Student: How can a nanobody grip a site where hydrophobic side chains lie among charged ones? The target is an archaeal 4Fe-4S Mo/W bis-MGD-type domain-containing protein.

Target sequence: MKREKREITCIICPIGCRARVTMENGEITEIDNIECQRGEEHTRKEIEAPMRDFFTTVRVRGAGIPVLPARATQPIPKGRLMECALELAKIVLDTPIKAGDAIIKNILDLGVDIIATRSLDHIGGELKANNQK

Starting nanobody: EVQLVESGGGLVQPGGSLTLSCAASGFSISGVVNAWYRQAPGKKRELVAGVTILGKELYMDSVKGRFTISRDNAKNSVYLQMNSLRAEDTAVYYCAAFEPMGYYDYKEYWGQGTLVTVSS

Modelled complex:
């Protein structure tokens, strides 16, 4: 019999209960330190199918800064966050970029897009913009 | 010719350690994302650890604190230090590199794999 204990902070309300979860053989047997039914439901979902907001940076060319902030449009499974971060590490974006632009659609077939959270204009091209006119 | 060649796999007891090596030729590891993947029998290949071009290290939750990815630019090689090995770490381990080419575009390079078996 494998018995495990985990602590999960409930985010349903400002109280922020810190649930204590006891598991035996991978199943929840006890949830303590939870004040309400919605907090209990959140805690069960956290154990069974944990989801996370995802924010990251992506490399950029042609801007005054080397990276662009980005976020997922919906929460991502916790176990897939590292894969998502690596997927975004594989690419480089070109300016201009507008806030809200899709960087990757349907990342890892999760039904979630990664979007830019900031606009970046093309400014590194002054030396490249050799306009003879 | 671009090549990635893994070495260092073998049989190890639970709780033991191994160091995997990945020697790159035909490109520089400093310009790419480096990663280790593994595939256990009957399972899909999964990302184990990665290091970005800017040096950020990424680990799957089950190996965090036990595995360490590193690079040696002088030897053009990538390493995976595996400590506190468990039976579930048994897999073929693949070295991979990803060279950014532009928006949504990159080249990928794969080694042929090295077997790690964790068994009494």
């Amino acid at each position: 019999m494998k018995r495990e204990k985990r602590e999960i902070t409930c985010i349903i309300c400002p109280i922020g209960c810190r649930a204590r979860v006891t598991m035996e053989n991978g199943e929840i047997t006890e949830i303590d330190n939870i004040e309400c039914q919605r907090g209990e439901e959140h805690t069960r979902k956290e154990i069974e199918a944990p989801m996370r907001d995802f924010f990251t940076t992506v490399r950029v060319r042609g801007a005054g800064i080397p990276v662009l902030p980005a976020r997922a449009t919906q929460p991502i499974p916790k176990g897939r966050l590292m894969e998502c971060a690596l997927e975004l590490a594989k690419i480089v974006l070109d300016t201009p970029i507008k806030a809200g632009d899709a960087i990757i659609k349907n990342i890892l077939d999760l039904g979630v897009d990664i979007i830019a959270t900031r606009s970046l204009d093309h400014i590194g091209g002054e030396l490249k913009a050799n306009n003879q006119k | 010719e671009v090549q990635l060649v893994e070495s260092g796999g073998g049989l190890v007891q639970p709780g033991g350690s191994l160091t995997l090596s990945c020697a790159a030729s035909g490109f520089s590891i400093s310009g790419v994302v480096n990663a280790w993947y593994r595939q256990a029998p009957g399972k899909k290949r999964e990302l184990v650890a990665g290091v970005t071009i800017l040096g950020k290290e990424l680990y799957m939750d089950s190996v965090k604190g036990r595995f360490t990815i590193s690079r040696d630019n002088a030897k053009n090689s990538v390493y995976l230090q595996m400590n506190s090995l468990r039976a579930e770490d048994t897999a073929v381990y693949y070295c991979a590199a990803f060279e950014p080419m532009g928006y949504y575009d990159y080249k990928e390079y794969w080694g042929q794999g090295t077997l790690v078996t964790v068994s009494s």

Tutor: It has to cover nonpolar surface while leaving charges access to water or a partner. Here target M82, A85, L86 and A89 share a helix with E83, E87 and K90, followed by a loop bearing I91, V92, L93 and D94. All structures here are predicted, and the outcomes are computed from them rather than measured. Numbering runs sequentially along each chain, not by an antibody scheme. Every change is in the binder and is compared with the baseline, the best design so far.

Student: What happens with Y104T and Y106W, in the CDR3 loop?

Tutor: Binder Y104 rests against target I103 and I104 and hydrogen-bonds to their backbone, while Y106 lies against target K90. The pair is predicted to impair binding. No reliable bound arrangement emerges, so neither change can be singled out.

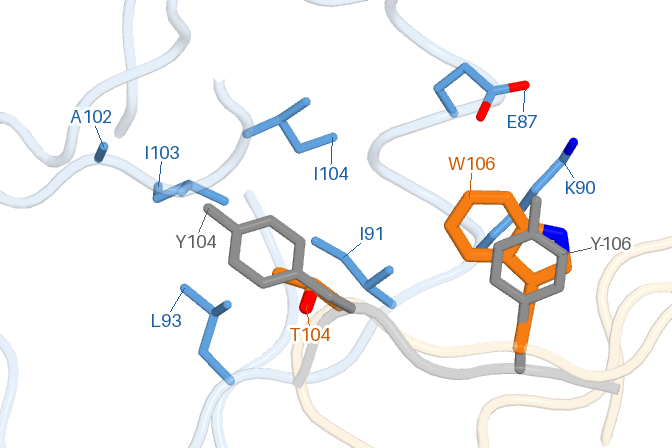
Y104T and Y106W overlaid on the baseline pose near target K90, I103 and I104, with old side chains gray, new ones orange and target residues blue. In every panel, a dashed line is a polar contact in that particular model; the description keeps to bonds found in a majority of the models.

Student: And G50T with Y104M?

Tutor: Binder G50, in CDR2, grazes target L86, and Y104 has the contacts just described. This is a predicted loss, with the binder's placement uncertain. Threonine may crowd the helix, though the simultaneous removal of tyrosine clouds that reading.

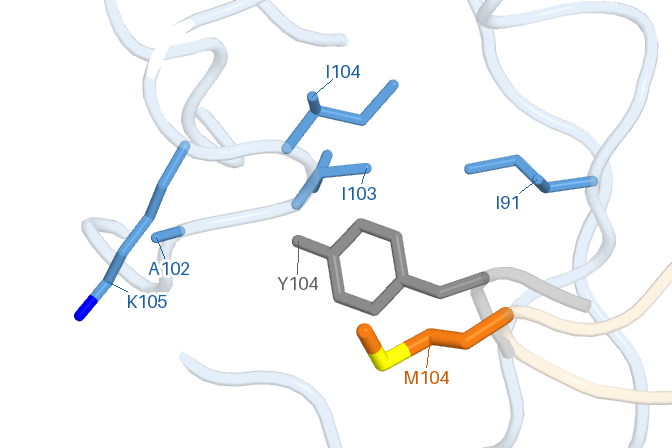
Y104M overlaid on the baseline pose beside target I91, I103 and I104.

Student: What about T52I and Y59H in CDR2?

Tutor: Binder T52 sits against target A89, and Y59 brushes target M82. Together the changes are predicted to destabilize the complex. There are no dependable new contacts to explain why.

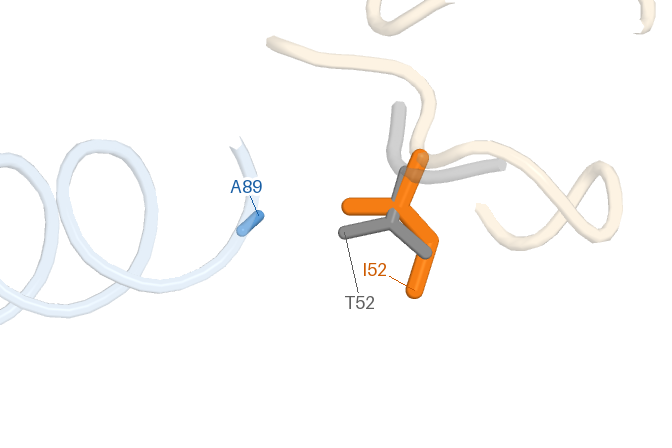
T52I superimposed on the baseline pose at target A89.

Student: How does Y104I fare alone?

Tutor: It removes the tyrosine that bonds to the backbone of target I103 and I104. The change is predicted to be neutral and is not kept. Isoleucine only skims target I91, V92, L93 and I103, and binder P100 loses its contact with target K90. Tyrosine's hydrogen bonds thus appear dispensable.

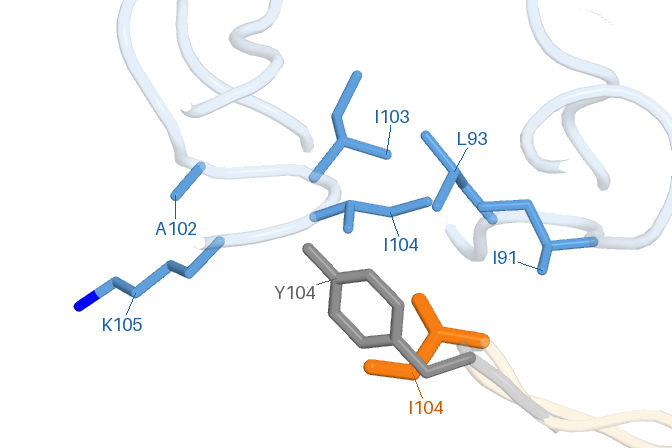
Y104I among target I91, L93, I103 and I104.

Student: What does Y106Q do?

Tutor: It replaces the ring lying against target K90. This is a predicted gain and becomes the baseline. Glutamine keeps that contact and hydrogen-bonds to the lysine's backbone, as does the backbone of binder M101, while binder M60 meets target E83. These additions may outweigh the contacts lost between binder Y103 and target L93, and between binder Y104 and target I103.

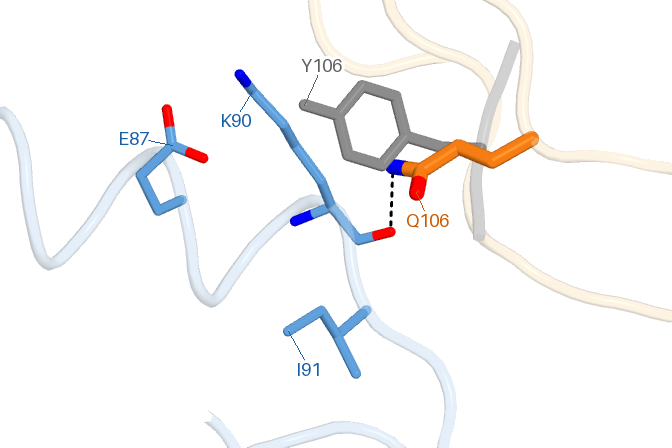
Y106Q beside target E87, K90 and I91.

Student: And F98W on that baseline?

Tutor: Binder F98, in CDR3, also presses on target K90. The change is predicted to be deleterious, and the bound geometry is unclear. Lysine's hydrocarbon stem can pack against a ring, but tryptophan may be too large for this space.

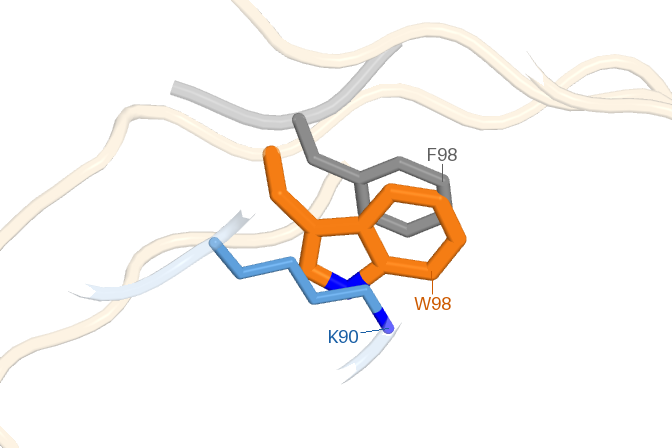
F98W next to target K90.

Student: Suppose N34D is combined with Q106Y?

Tutor: Binder N34, in CDR1, has no consistent target contact, while Q106 bonds to target K90. The result is a large predicted loss, without a trustworthy pose. Removing that bond or adding a charge near the binder's core could each contribute.

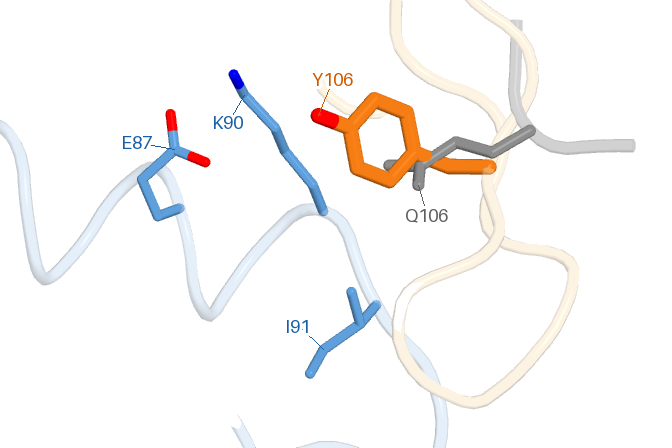
Q106Y with target E87, K90 and I91.

Student: What about V33Y and M101V?

Tutor: Binder V33 nestles against target L86 and A89, and M101 shares a backbone hydrogen bond with target K90. The pair is predicted to impair binding severely. New contacts are uncertain, but tyrosine plausibly overfills the space valine occupies against the helix.

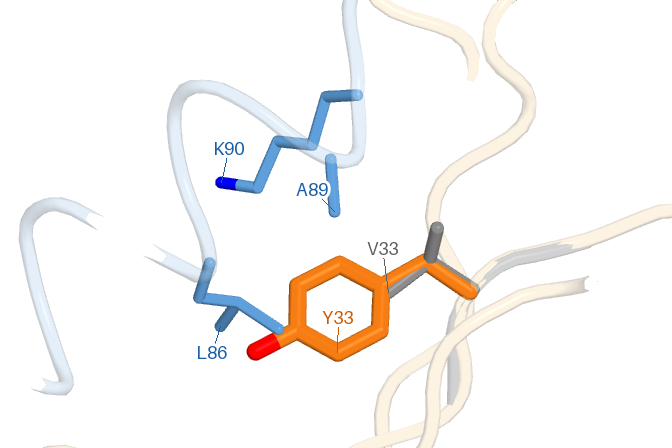
V33Y overlaid on the baseline pose at target L86, A89 and K90.

Student: And D105E with K107P?

Tutor: Neither binder residue touches the target steadily. The changes are predicted to destabilize the complex greatly, leaving no clear pose. Contacts do not explain this, though proline might distort the CDR3 backbone.

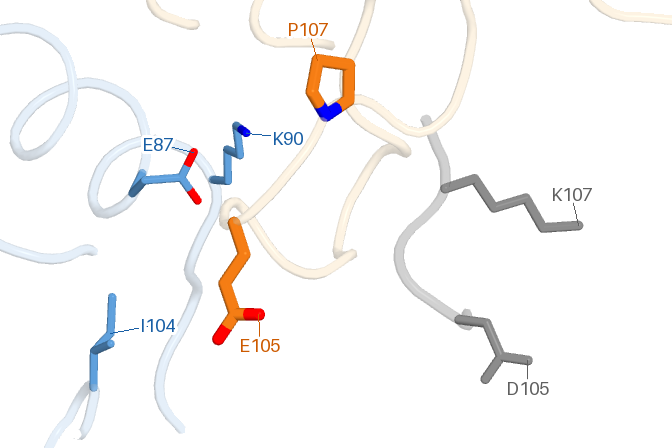
D105E and K107P placed on the baseline pose, with target E87, K90 and I104.

Student: How do F98E and M101Q fare?

Tutor: Both old residues engage target K90, one by its ring and one by its backbone. The trial gives a large predicted loss and no reliable arrangement. Glutamate might seem a natural partner for lysine, but its charge may not repay the lost packing. M101Q could also contribute.

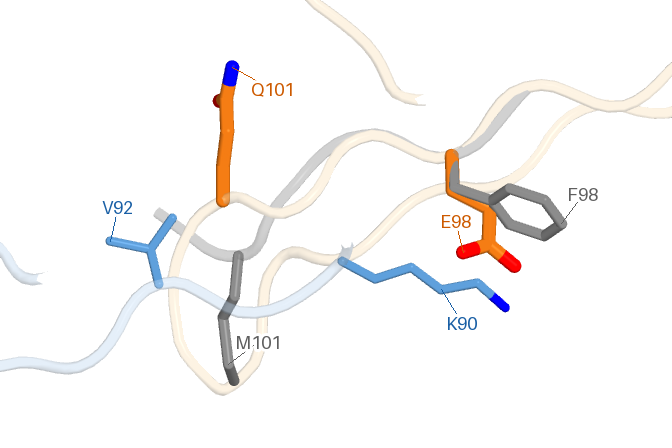
F98E and M101Q overlaid on the baseline pose near target K90 and V92.

Student: What happens with Y103G and Q106Y?

Tutor: In this baseline, binder Y103 has no lasting contact, and Q106 bonds to target K90. The pair is predicted to improve binding greatly, and both changes carry forward. Glycine lightly touches target V92, and tyrosine rests on K90, although the hydrogen bonds to that lysine from binder positions 101 and 106 disappear. Binder P100 gains packing against target I91, and binder Y104 against target L93 and I103. Glycine may let CDR3 settle onto this hydrophobic patch. Since position 106 is back to its starting residue, Y103G alone separates this design from the start.

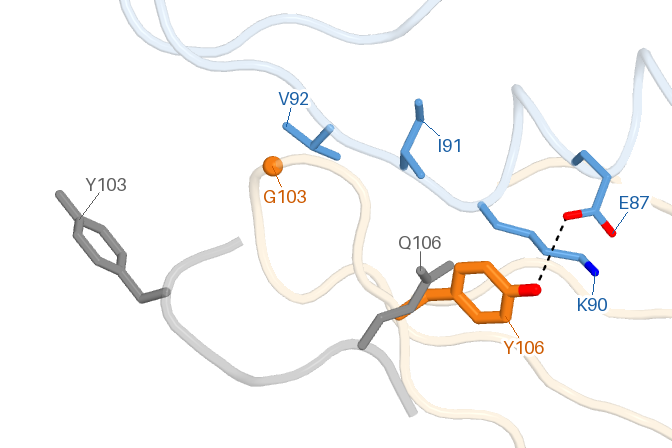
Y103G and Q106Y near target K90, I91 and V92, with the old binder laid onto the new pose.

Student: And E99M with Y104R?

Tutor: Binder E99 lacks a steady target partner, while Y104 now lies on target L93 and I103. The combination is predicted to be beneficial and becomes the baseline. Arginine keeps both contacts and adds target I91, perhaps through its long hydrocarbon stem. M99 makes no steady contact but could act indirectly, so the credit cannot be divided.

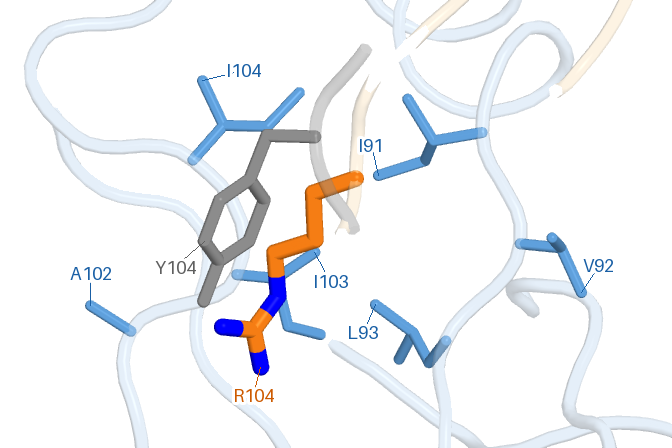
Y104R among target I91, L93 and I103.

Student: What about P100M and G103H?

Tutor: Binder P100 covers target K90, I91 and V92, and the backbone of G103 now hydrogen-bonds to target D94. A large predicted loss follows, with placement unresolved. Proline and glycine have unusual backbone preferences, so replacing both may undo the loop's shape.

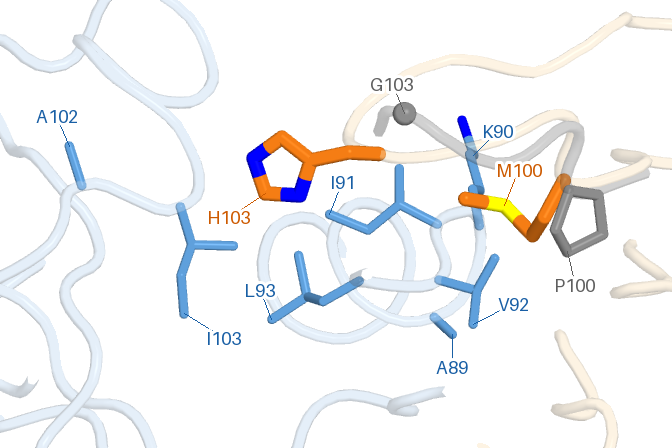
P100M and G103H superimposed on the baseline pose near target K90, I91 and V92.

Student: How about Y59S with Y106F?

Tutor: Binder Y59 grazes target M82, and Y106 leans on target K90. The pair is predicted to impair binding. Both contacts persist, while binder M60 gains packing with target M82 and R104 bonds to the backbone of target A102. The contacts therefore leave this loss unexplained.

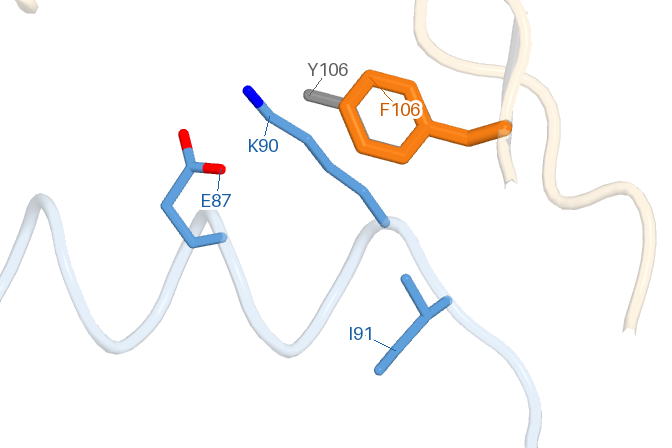
Y106F beside target E87, K90 and I91.

Student: And Y59N with F98L?

Tutor: Binder Y59 has that light touch on target M82, and F98 sits against target K90. These changes are predicted to be strongly deleterious, with no dependable pose. Leucine may be a poor substitute for a flat ring, though every trial altering position 59 also loses ground.

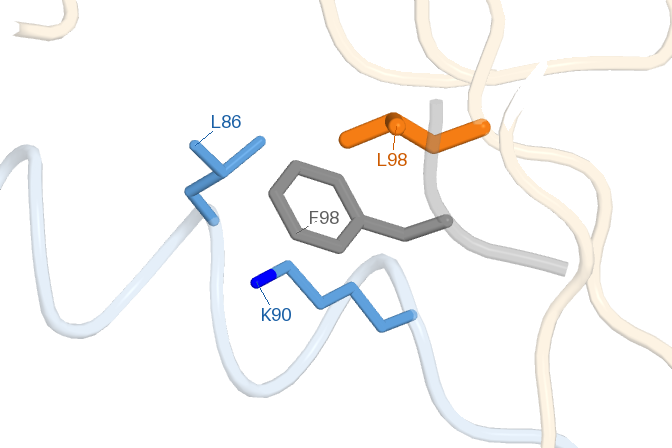
F98L near target L86 and K90.

Student: What does M101L do?

Tutor: Binder M101 has no regular target contact in this baseline. The change is predicted to be neutral and is not retained. Leucine just reaches target R61, suggesting a peripheral position.

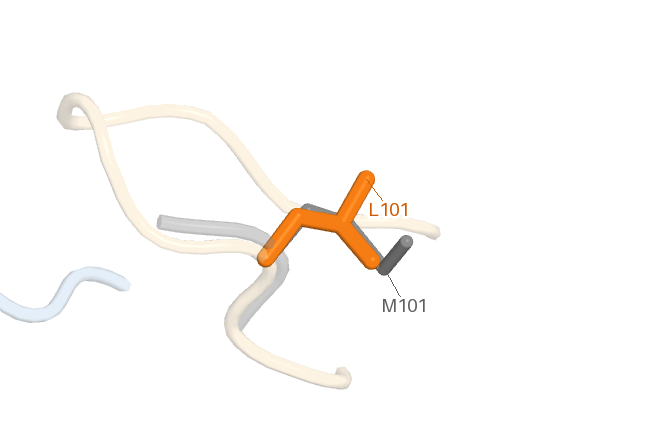
M101L, with no target residue close enough to be drawn.

Student: What about A35E with F98W?

Tutor: Binder A35, in CDR1, brushes target L86, while F98 meets target K90. The pair is predicted to destabilize the complex substantially. The geometry is uncertain, but a charge beside the target's leucine could compound the cost of the larger ring.

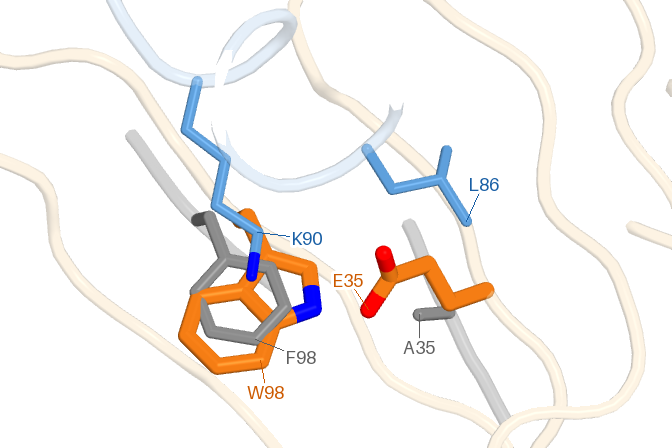
A35E and F98W beside target L86 and K90.

Student: And G102L?

Tutor: Binder G102 skims target V92 and D94. Predicted binding is essentially unchanged, so the baseline stays. Leucine grazes target R61, binder G103 loses its bond to target D94, and binder R104 gains one to the backbone of target A102. Those shifts may offset each other.

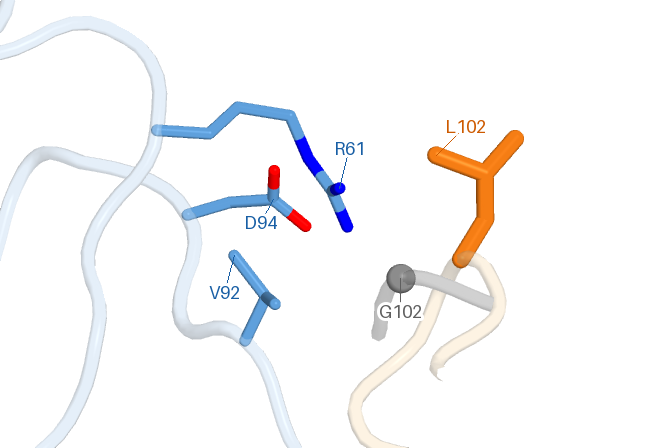
G102L with target R61, V92 and D94.

Student: Which design ranks best overall?

Tutor: The one carrying E99M, Y103G and Y104R. It shows a large predicted gain over the start, with moderate confidence in its modelled interface.

Its sequence is: EVQLVESGGGLVQPGGSLTLSCAASGFSISGVVNAWYRQAPGKKRELVAGVTILGKELYMDSVKGRFTISRDNAKNSVYLQMNSLRAEDTAVYYCAAFMPMGGRDYKEYWGQGTLVTVSS

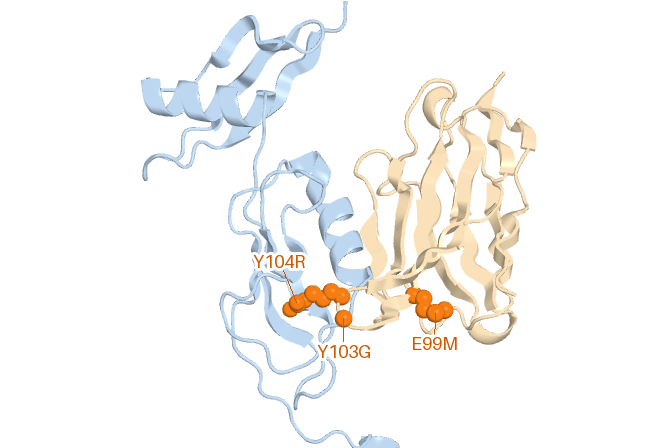
The whole final complex, with the target pale blue, the binder pale orange and side chains that differ from the start as orange spheres.

Student: So what does this target want from a binder?

Tutor: The predictions favor compact, largely nonpolar side chains against the helix. Binder V33, L47, T52, L58 and M60 cover target M82, E83, A85, L86 and A89, while binder I53 and L54 rest on target R59. Around target K90, they favor phenylalanine at binder position 98 and proline at 100, with tyrosine at 106 in the best design, although glutamine is preferred there in the starting context. The clearest preference is for glycine over tyrosine at 103, where the backbone can reach target D94. Position 104 seems more tolerant, with a long arginine spanning target I91, L93 and I103, and positions 101 and 102 each accept leucine.

The predictions argue against enlarging F98. More tentatively, because those changes come in pairs, they also disfavor removing its ring, adding bulk at 33, 50 or 52, placing acids at 34 or 35, replacing Y59, and disturbing the prolines and backbone shape of CDR3, whether by removing P100 or adding a proline at 107.